The target is a YCII-related domain-containing protein from Burkholderiaceae.

Target sequence: MHIIVYCLDHPETAERRRTHFAAHKARLQASPLRALIAGPLTEPDGTTSGSFFLYESEDIETVRHFVLDDPFNTAGIWKTVDIRHFENRVNSH

Starting nanobody, numbered sequentially along the chain: QVQLVESGGALVQPGGSLRLSCAASGFTFGYNAMRWYRQAPGKEREWVAYINLDTGGTSYEDSVKGRFTISRDDARNTVYLQMNSLKPEDTAVYYCAKQVLVPRGLWGLSWGQGTQVTVSS

Here is the predicted structure of the unmutated complex.
Amino acid sequence: MHIIVYCLDHPETAERRRTHFAAHKARLQASPLRALIAGPLTEPDGTTSGSFFLYESEDIETVRHFVLDDPFNTAGIWKTVDIRHFENRVNSH
Amino acid sequence: QVQLVESGGALVQPGGSLRLSCAASGFTFGYNAMRWYRQAPGKEREWVAYINLDTGGTSYEDSVKGRFTISRDDARNTVYLQMNSLKPEDTAVYYCAKQVLVPRGLWGLSWGQGTQVTVSS
């Protein structure tokens, strides 16, 4: 099964995101949760406005607990976090 | 619903110490985590400290790391912020917040009303 995580940043958090990026990346890499897609959301001016993740998991609560302790959440970078089941119906290559 | 009441804000001199309290009562759905934020005049509310009440894990904003300590008293349903080596830039209204699940699977924060901390000579 697939779970998406859609996060929007608080304003003016770019410096805080840079400060916590190494811990965020290391935690994702060490996790048994399989992130199929992960990356920042960008604005037309090139600035980062959030994060998006696609996890392979049979349990949305496992994903919620994992996201709760993400350095970007604990450091107050993310203003909102939305976690939903996703059914992948179209794959282009 | 969760109710959060901050207390312990005061006027203190630079270099002084202060302990804030956040008493929680009521019911909430969601995740067991508590936070401190602060808001200086004319600024947006900014994160200060975090505690995971299930694991005891803590995290701090860099400008307060080593000076502030978040802790808990489970018997009183209270979370504390111990603030040492206070500086004028620590002047703000301090809020506690609990992470909660809101409609449609989003999460958000439930806030207290705040307590004023003023660091001035």

Every structure and binding outcome here was predicted by computation, and none was measured.

## Asn52 to Tyr

Asn52, in the binder's CDR2, hydrogen-bonded to target Asp69. Set against the starting design, which served as the reference, the Tyr mutant was a weaker predicted binder and was dropped. It could not be placed reliably on the target. The bulky ring may not have fitted where the short amide did.

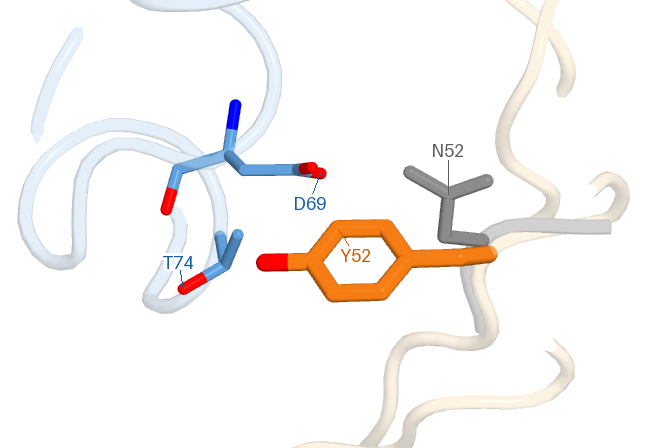
Asn52 to Tyr laid onto the reference pose near target Asp69 and Thr74, with the old side chain gray, the new one orange and target residues blue. In every panel, a dashed line is a polar contact in that particular model; the text goes by what most predictions agree on, which may be fewer bonds.

## Arg35 to Lys

Binder Arg35, in CDR1, lay against target Asn73 and hydrogen-bonded to both its backbone and side chain. With Lys there, the interaction was predicted to be disfavoured, so Arg stayed. No dependable pose emerged. Lys keeps the positive charge, which suggests that Arg's reach or its broad, hydrogen-bonding tip mattered.

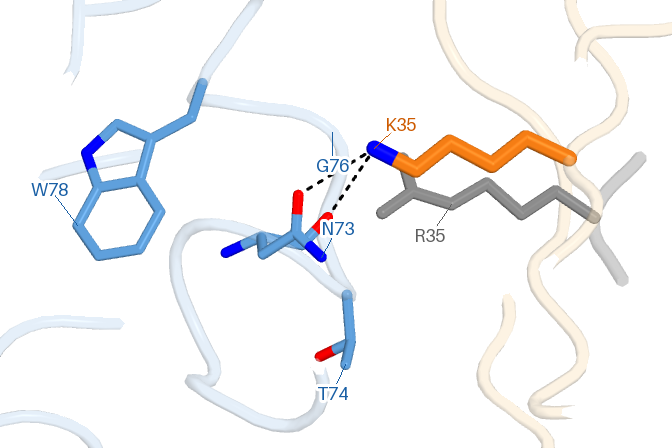
Arg35 to Lys, with target Asn73, Thr74, Gly76 and Trp78.

## Ser59 to Leu and Arg104 to Lys

Ser59 in CDR2 grazed target Thr74, while Arg104 in CDR3 sat near the like charge of target Arg84. Changing them to Leu and Lys impaired predicted binding, and neither was kept. The pose was uncertain, and the loss could not be assigned to either substitution.

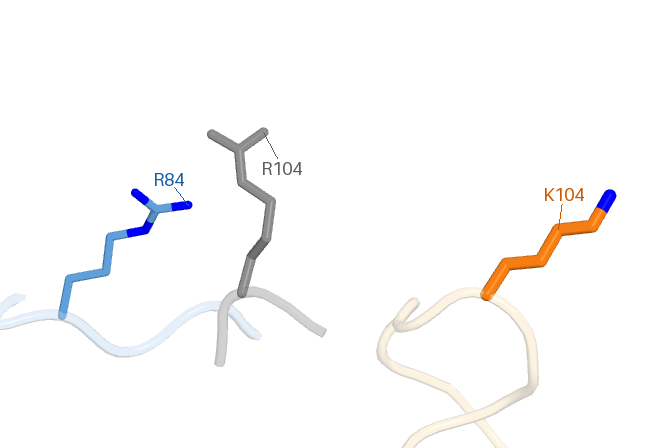
Arg104 to Lys laid onto the reference pose, beside target Arg84.

## Tyr31 to Arg

The ring of Tyr31, in CDR1, rested on Arg64, His65 and Leu68 of a target helix. The Arg mutant was a weaker predicted binder than the reference and was discarded. Its position was unresolved, but a positive charge may have been unwelcome beside target Arg64.

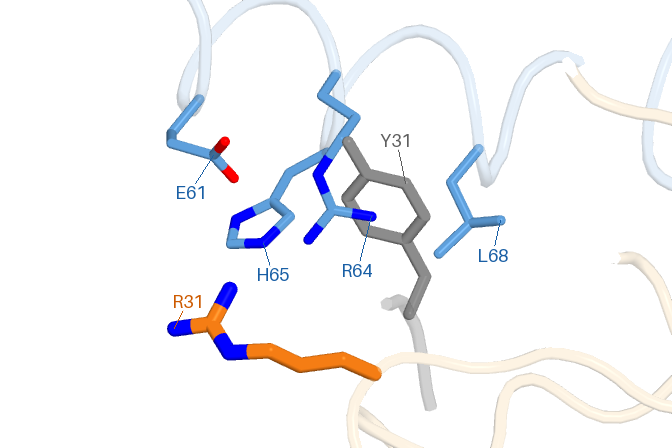
Tyr31 to Arg, with target Glu61, Arg64, His65 and Leu68.

## Pro103 to Ser and Leu109 to Asp

Neither of these CDR3 residues was in steady contact with the target. With Ser103 and Asp109, the modelled interaction was favoured, and this mutant became the reference.

The new residues made no steady contacts either, and binder Tyr31 lost its packing against target Arg64 and His65. The contacts therefore did not explain the gain, though the pair may have altered the loop's preferred shape.

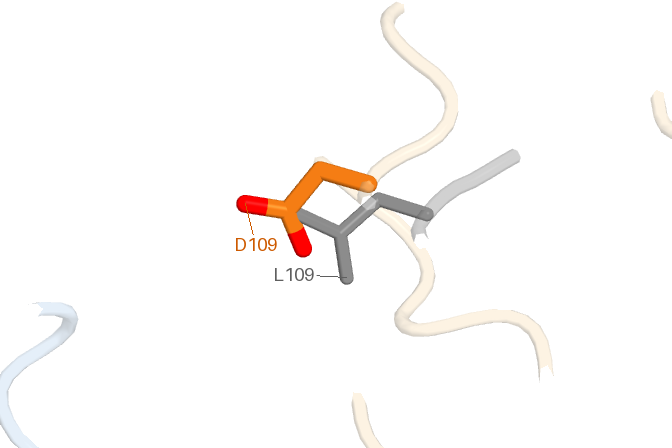
Leu109 to Asp, with no target residue close enough to be drawn.

## Arg35 to His

Binder Arg35 now hydrogen-bonded to the target's Asn73 side chain and the backbone of Asn73 and Thr74, and touched Gly76. Substituting His greatly impaired predicted binding, and the reference stood. There was no trustworthy pose, but a shorter, mostly neutral ring probably could not span those partners.

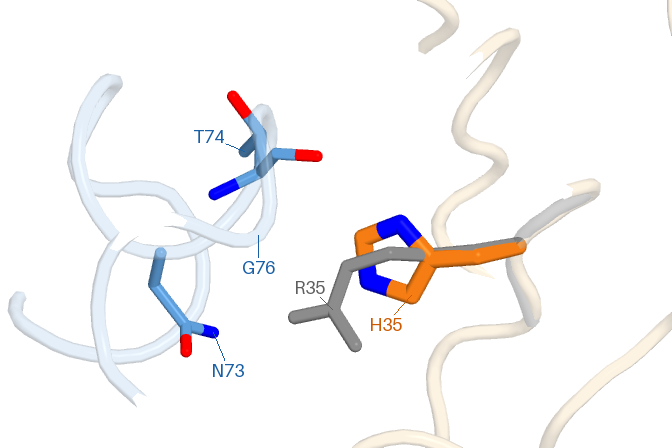
Arg35 to His laid onto the reference pose, with target Asn73, Thr74 and Gly76.

## Trp107 to Leu

Trp107 in CDR3 nestled against target Arg64, Leu68 and Val81, and made a backbone-to-backbone hydrogen bond with Val81. The Leu mutant was a roughly equivalent binder in the prediction, so Trp stayed. Leu lost the Arg64 contact but kept the rest, suggesting that a smaller hydrophobic side chain could do the essential work.

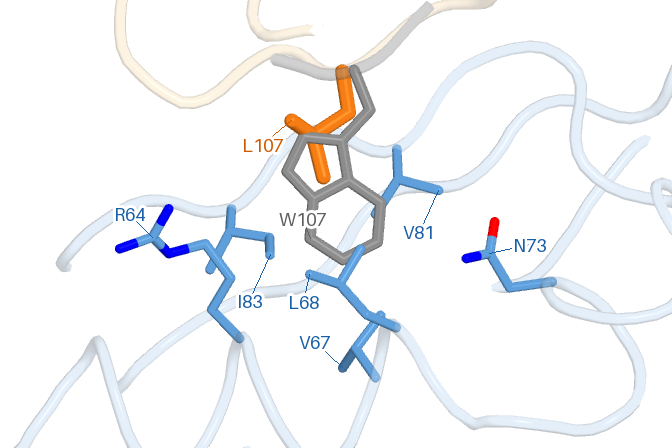
Trp107 to Leu, with target Arg64, Leu68, Val81 and Ile83.

## Arg35 to Leu

This substitution replaced the binder side chain that hydrogen-bonded to target Asn73 and Thr74. With Leu, the interaction was predicted to be disfavoured, and Arg was retained. The mutant found no convincing pose. Leu's side chain cannot donate hydrogen bonds, a likely handicap among these polar groups.

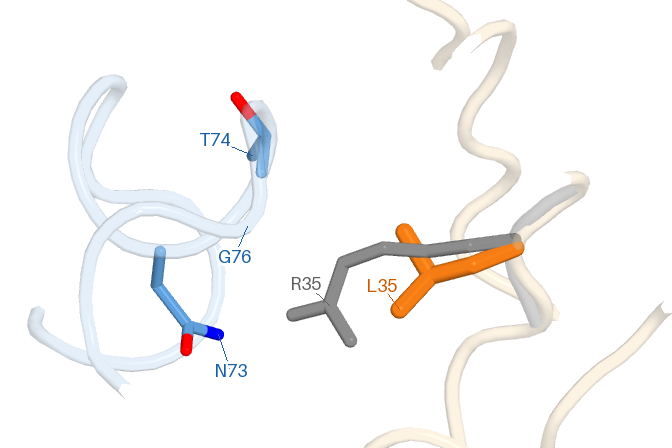
Arg35 to Leu laid onto the reference pose, with target Asn73, Thr74 and Gly76.

## Leu101 to Lys and Gly105 to Ile

In CDR3, Leu101 had no steady partner, and Gly105 skimmed the target strand from Val81 to Ile83. Introducing Lys and Ile impaired computed binding, and both were dropped. The pose was unreliable. Ile may have crowded the strand, although the new charge at 101 could also have been responsible.

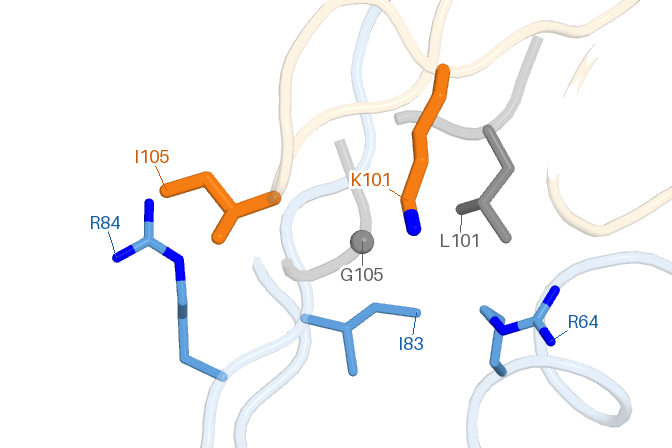
Gly105 to Ile and Leu101 to Lys laid onto the reference pose, with target Arg64, Ile83 and Arg84.

## Arg104 to Lys

Binder Arg104 only brushed target Asp82 and Arg84. The Lys mutant, this time with no accompanying substitution, was a stronger predicted binder and became the reference.

The backbone of Lys104 hydrogen-bonded to target Arg84, so the slimmer side chain may have let the loop settle against the strand. This cast suspicion on Ser59 to Leu in the earlier pair, though that pair had been tried on a different reference.

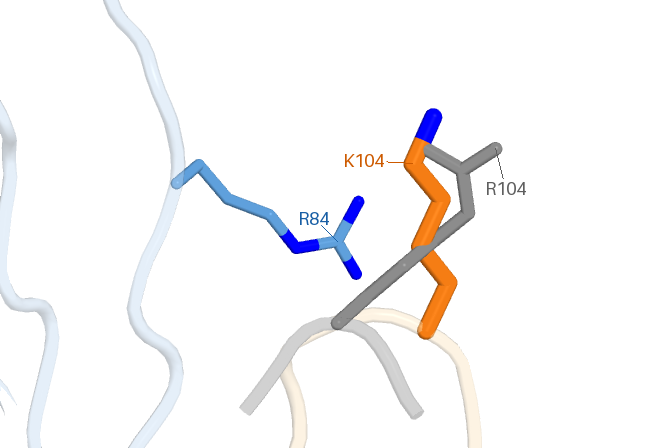
Arg104 to Lys, beside target Arg84.

## Arg35 to Ile and Tyr50 to Trp

Binder Arg35 hydrogen-bonded to the target backbone at Asn73 and Thr74. Tyr50, in CDR2, hydrogen-bonded to target Asp69 and leaned on Thr74. With Ile and Trp, the modelled interaction was disfavoured, and the reference was unchanged.

The nanobody shifted, leaving Trp50 against target Asn73 and Thr74, and Ile35 just reaching target His10, Trp78 and Lys79. Contacts appeared elsewhere with target His10 and His65, but CDR3 lost contacts along target Asp82 to Arg84. The polar anchors at 35 and 50 may have helped hold the binder in register.

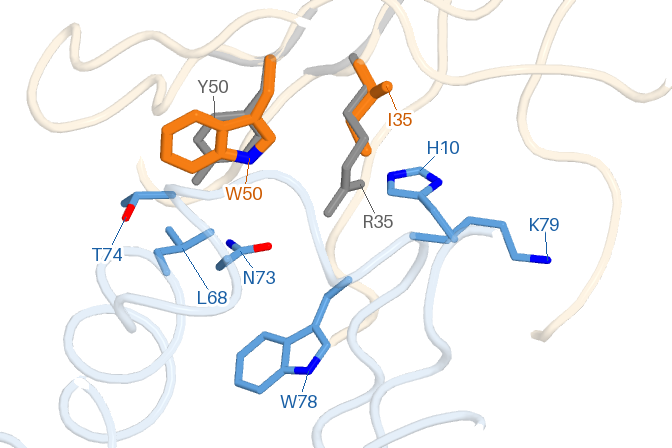
Tyr50 to Trp and Arg35 to Ile, with the old binder laid onto the new pose near target His10, Asn73, Thr74, Trp78 and Lys79.

## Asp109 to Asn

Binder Asp109 lay at the fringe of the interface, lightly touching target His10 and Lys79. Changing it to Asn enhanced predicted binding, and the substitution was carried forward. Asn made the same faint contacts, which left the benefit of removing the charge unexplained.

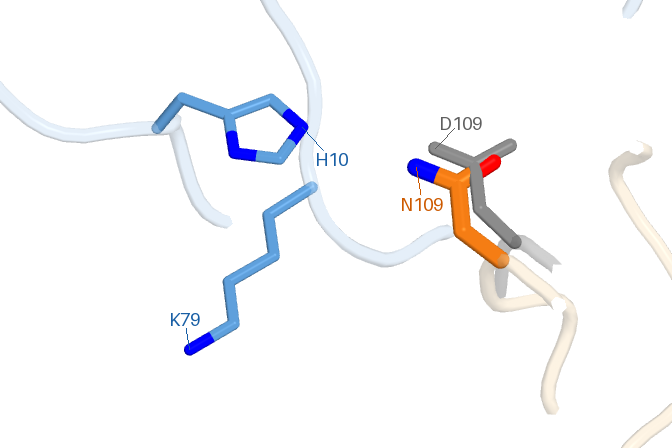
Asp109 to Asn, with target His10 and Lys79.

## Gln99 to Asn

Gln99, in CDR3, hydrogen-bonded to target Asn73. Against the reference, the Asn mutant was a far weaker predicted binder and was set aside. No clear pose was found. The same amide on a shorter stalk may have fallen short of its partner.

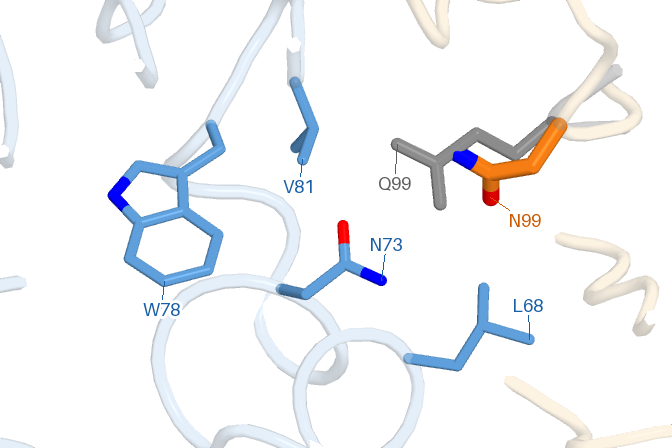
Gln99 to Asn, with target Leu68, Asn73, Trp78 and Val81.

## Gln99 to Arg

Here Arg replaced binder Gln99, the partner of target Asn73. The interaction was predicted to be strongly disfavoured, so Gln remained. Without a reliable pose the reason was uncertain, but a long, charged side chain may have fitted poorly near the target's hydrophobic Leu68 and Val81.

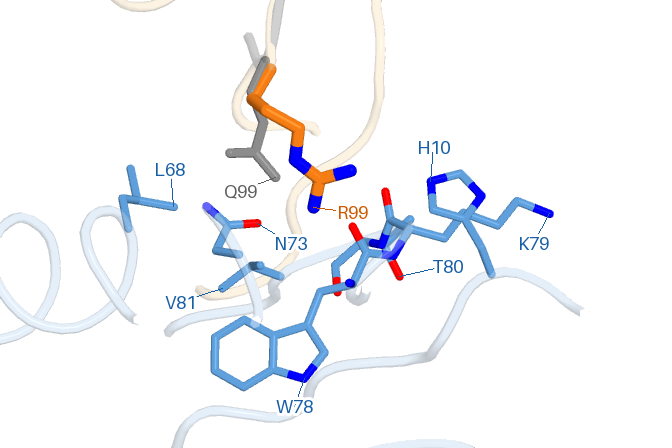
Gln99 to Arg laid onto the reference pose, with target Leu68, Asn73, Trp78 and Val81.

## Tyr31 to Val

Binder Tyr31 now lay on target Leu68 and hydrogen-bonded to its backbone. Changing it to Val had about no net effect on predicted binding, and Tyr was kept. Val held the packing without the hydrogen bond. Together with the Arg result, this suggested that nonpolar contact was the position's main contribution.

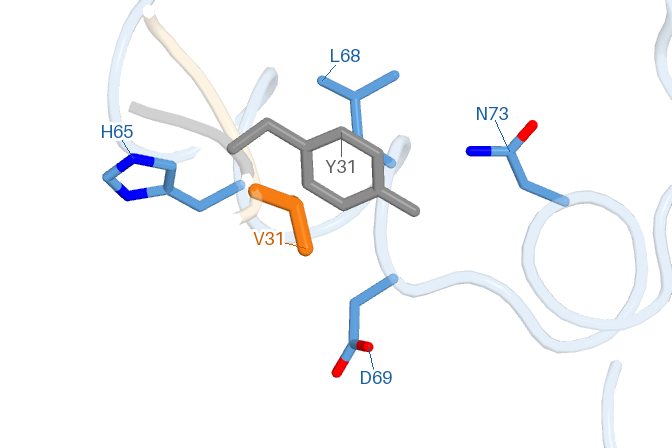
Tyr31 to Val, with target His65, Leu68, Asp69 and Asn73.

## Gln99 to Leu

Binder Gln99, still bonded to target Asn73, was exchanged for a nonpolar residue of similar size. The Leu mutant was a far weaker predicted binder than the reference and was dropped. Leu99 touched target Leu68, and binder Asn52 gained a hydrogen bond to target Asp69. The bond to Asn73 was gone, and Leu's forked end may also have suited the space poorly.

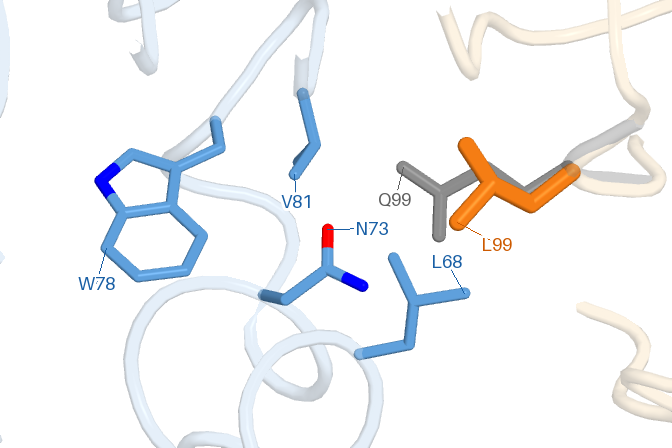
Gln99 to Leu, with target Leu68, Asn73, Trp78 and Val81.

## Arg35 to Gln and Leu106 to Ile

Binder Arg35 hydrogen-bonded to the backbone of target Asn73, while Leu106 in CDR3 lay across target Thr80 and Asp82. With Gln and Ile, the computed interaction was strongly disfavoured, and neither was adopted.

Ile106 kept the same partners, but Gln35 only grazed target Asn73 and Gly76. Binder Trp107 lost its packing on target Val81, while binder Ser59 gained a hydrogen bond to the target's Thr74 backbone. Earlier mutants made losing Arg35 the likelier cause, although Ile106 was never tested alone.

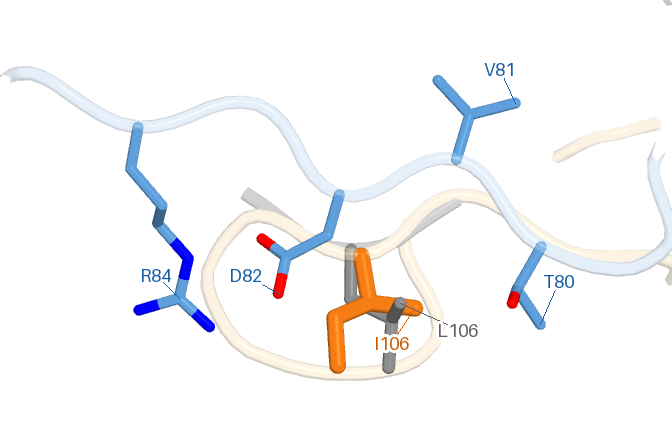
Leu106 to Ile, with target Thr80, Val81, Asp82 and Arg84.

## Gly105 to Met and Trp107 to Asp

Binder Gly105 and Trp107 paired backbone to backbone with target Ile83 and Val81, and the Trp ring covered target Arg64, Leu68 and Val81. Substituting Met and Asp greatly impaired predicted binding, and the reference stood. The complex had no well-defined pose. A carboxylate on a hydrophobic patch and extra bulk beside the strand were both plausible causes.

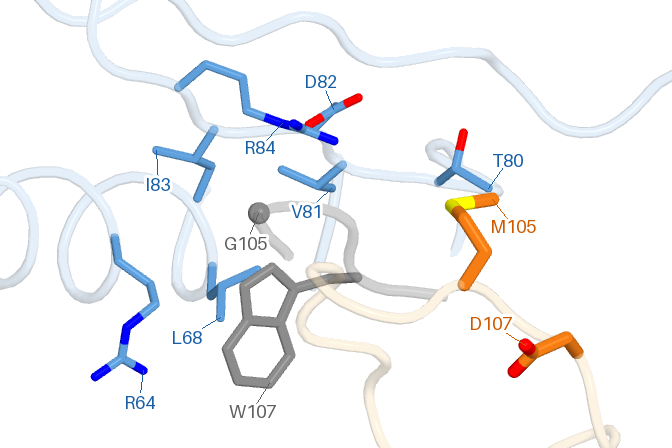
Trp107 to Asp and Gly105 to Met laid onto the reference pose, with target Arg64, Leu68, Val81 and Ile83.

## Gln99 to Thr

Thr took the place of binder Gln99, which hydrogen-bonded to target Asn73. This mutant was a stronger predicted binder and became the reference.

Thr99 rested on target Leu68, and binder Tyr31 gained packing on target His65 and Asp69, plus a hydrogen bond to Asp69. Binder Arg35 lost its bond to the target's Asn73 backbone, and framework contacts with target Pro11 and Ala75 disappeared.

Gln's hydrogen bond was thus dispensable, yet touching Leu68 was not sufficient, since Leu99 had done that too. Thr's compact shape, branched next to the backbone, may have fitted where Asn, Arg and Leu did not.

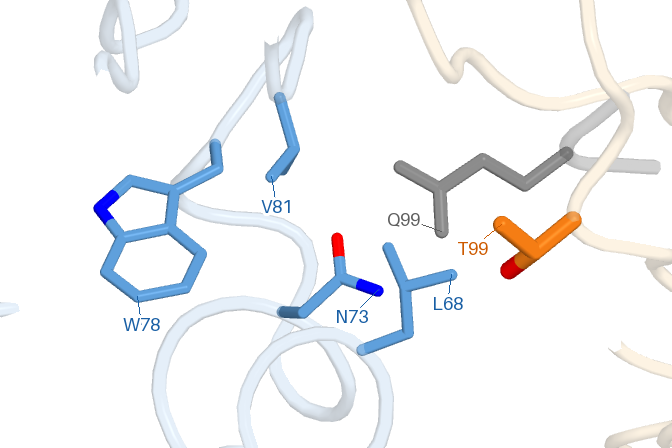
Gln99 to Thr, with target Leu68, Asn73, Trp78 and Val81.

## The final design

The best design carried Gln99 to Thr, Pro103 to Ser, Arg104 to Lys and Leu109 to Asn (by way of Asp). It was predicted to bind far better than the starting nanobody, with a confidently modelled interface.

Final sequence: QVQLVESGGALVQPGGSLRLSCAASGFTFGYNAMRWYRQAPGKEREWVAYINLDTGGTSYEDSVKGRFTISRDDARNTVYLQMNSLKPEDTAVYYCAKTVLVSKGLWGNSWGQGTQVTVSS

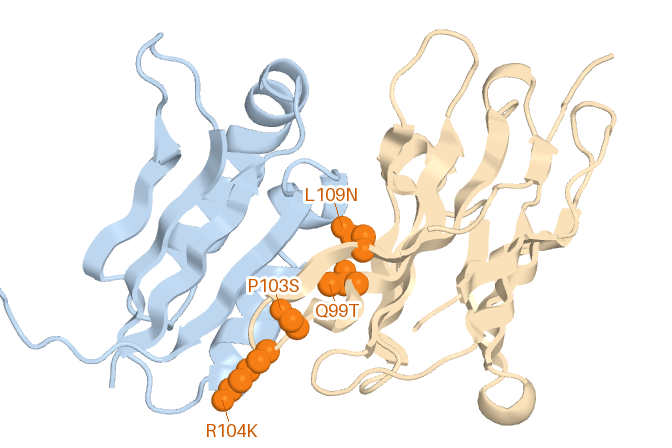
The whole final complex, with the target pale blue, the binder pale orange and side chains that differ from the start as orange spheres.

## What this target wants from a binder

The predictions favour a CDR3 that pairs its backbone with the target strand at Val81 and Ile83. In the final design, binder Gly105 and Trp107 made those bonds, with Leu106 across target Thr80 and Asp82. A hydrophobic residue at 107, Trp or Leu, suits the target's Leu68 and Val81 patch. Lys is preferred to Arg at 104, and Asn to Asp at 109.

On the helical side, they favour covering target Leu68 with Thr at binder position 99 and Tyr or Val at 31. Hydrogen-bond donors suit target Asp69 and Thr74. Binder Arg35 ended up forming a salt bridge with the former and a hydrogen bond with the latter, supported by binder Tyr50 and Tyr37.

The predictions argue against replacing the binder's Arg35, even with Lys, and against Arg at 31, Tyr at 52, and Asn, Arg or Leu at 99. Bulk at 105 and negative charge at 107 also look risky, though both were seen only in double mutants.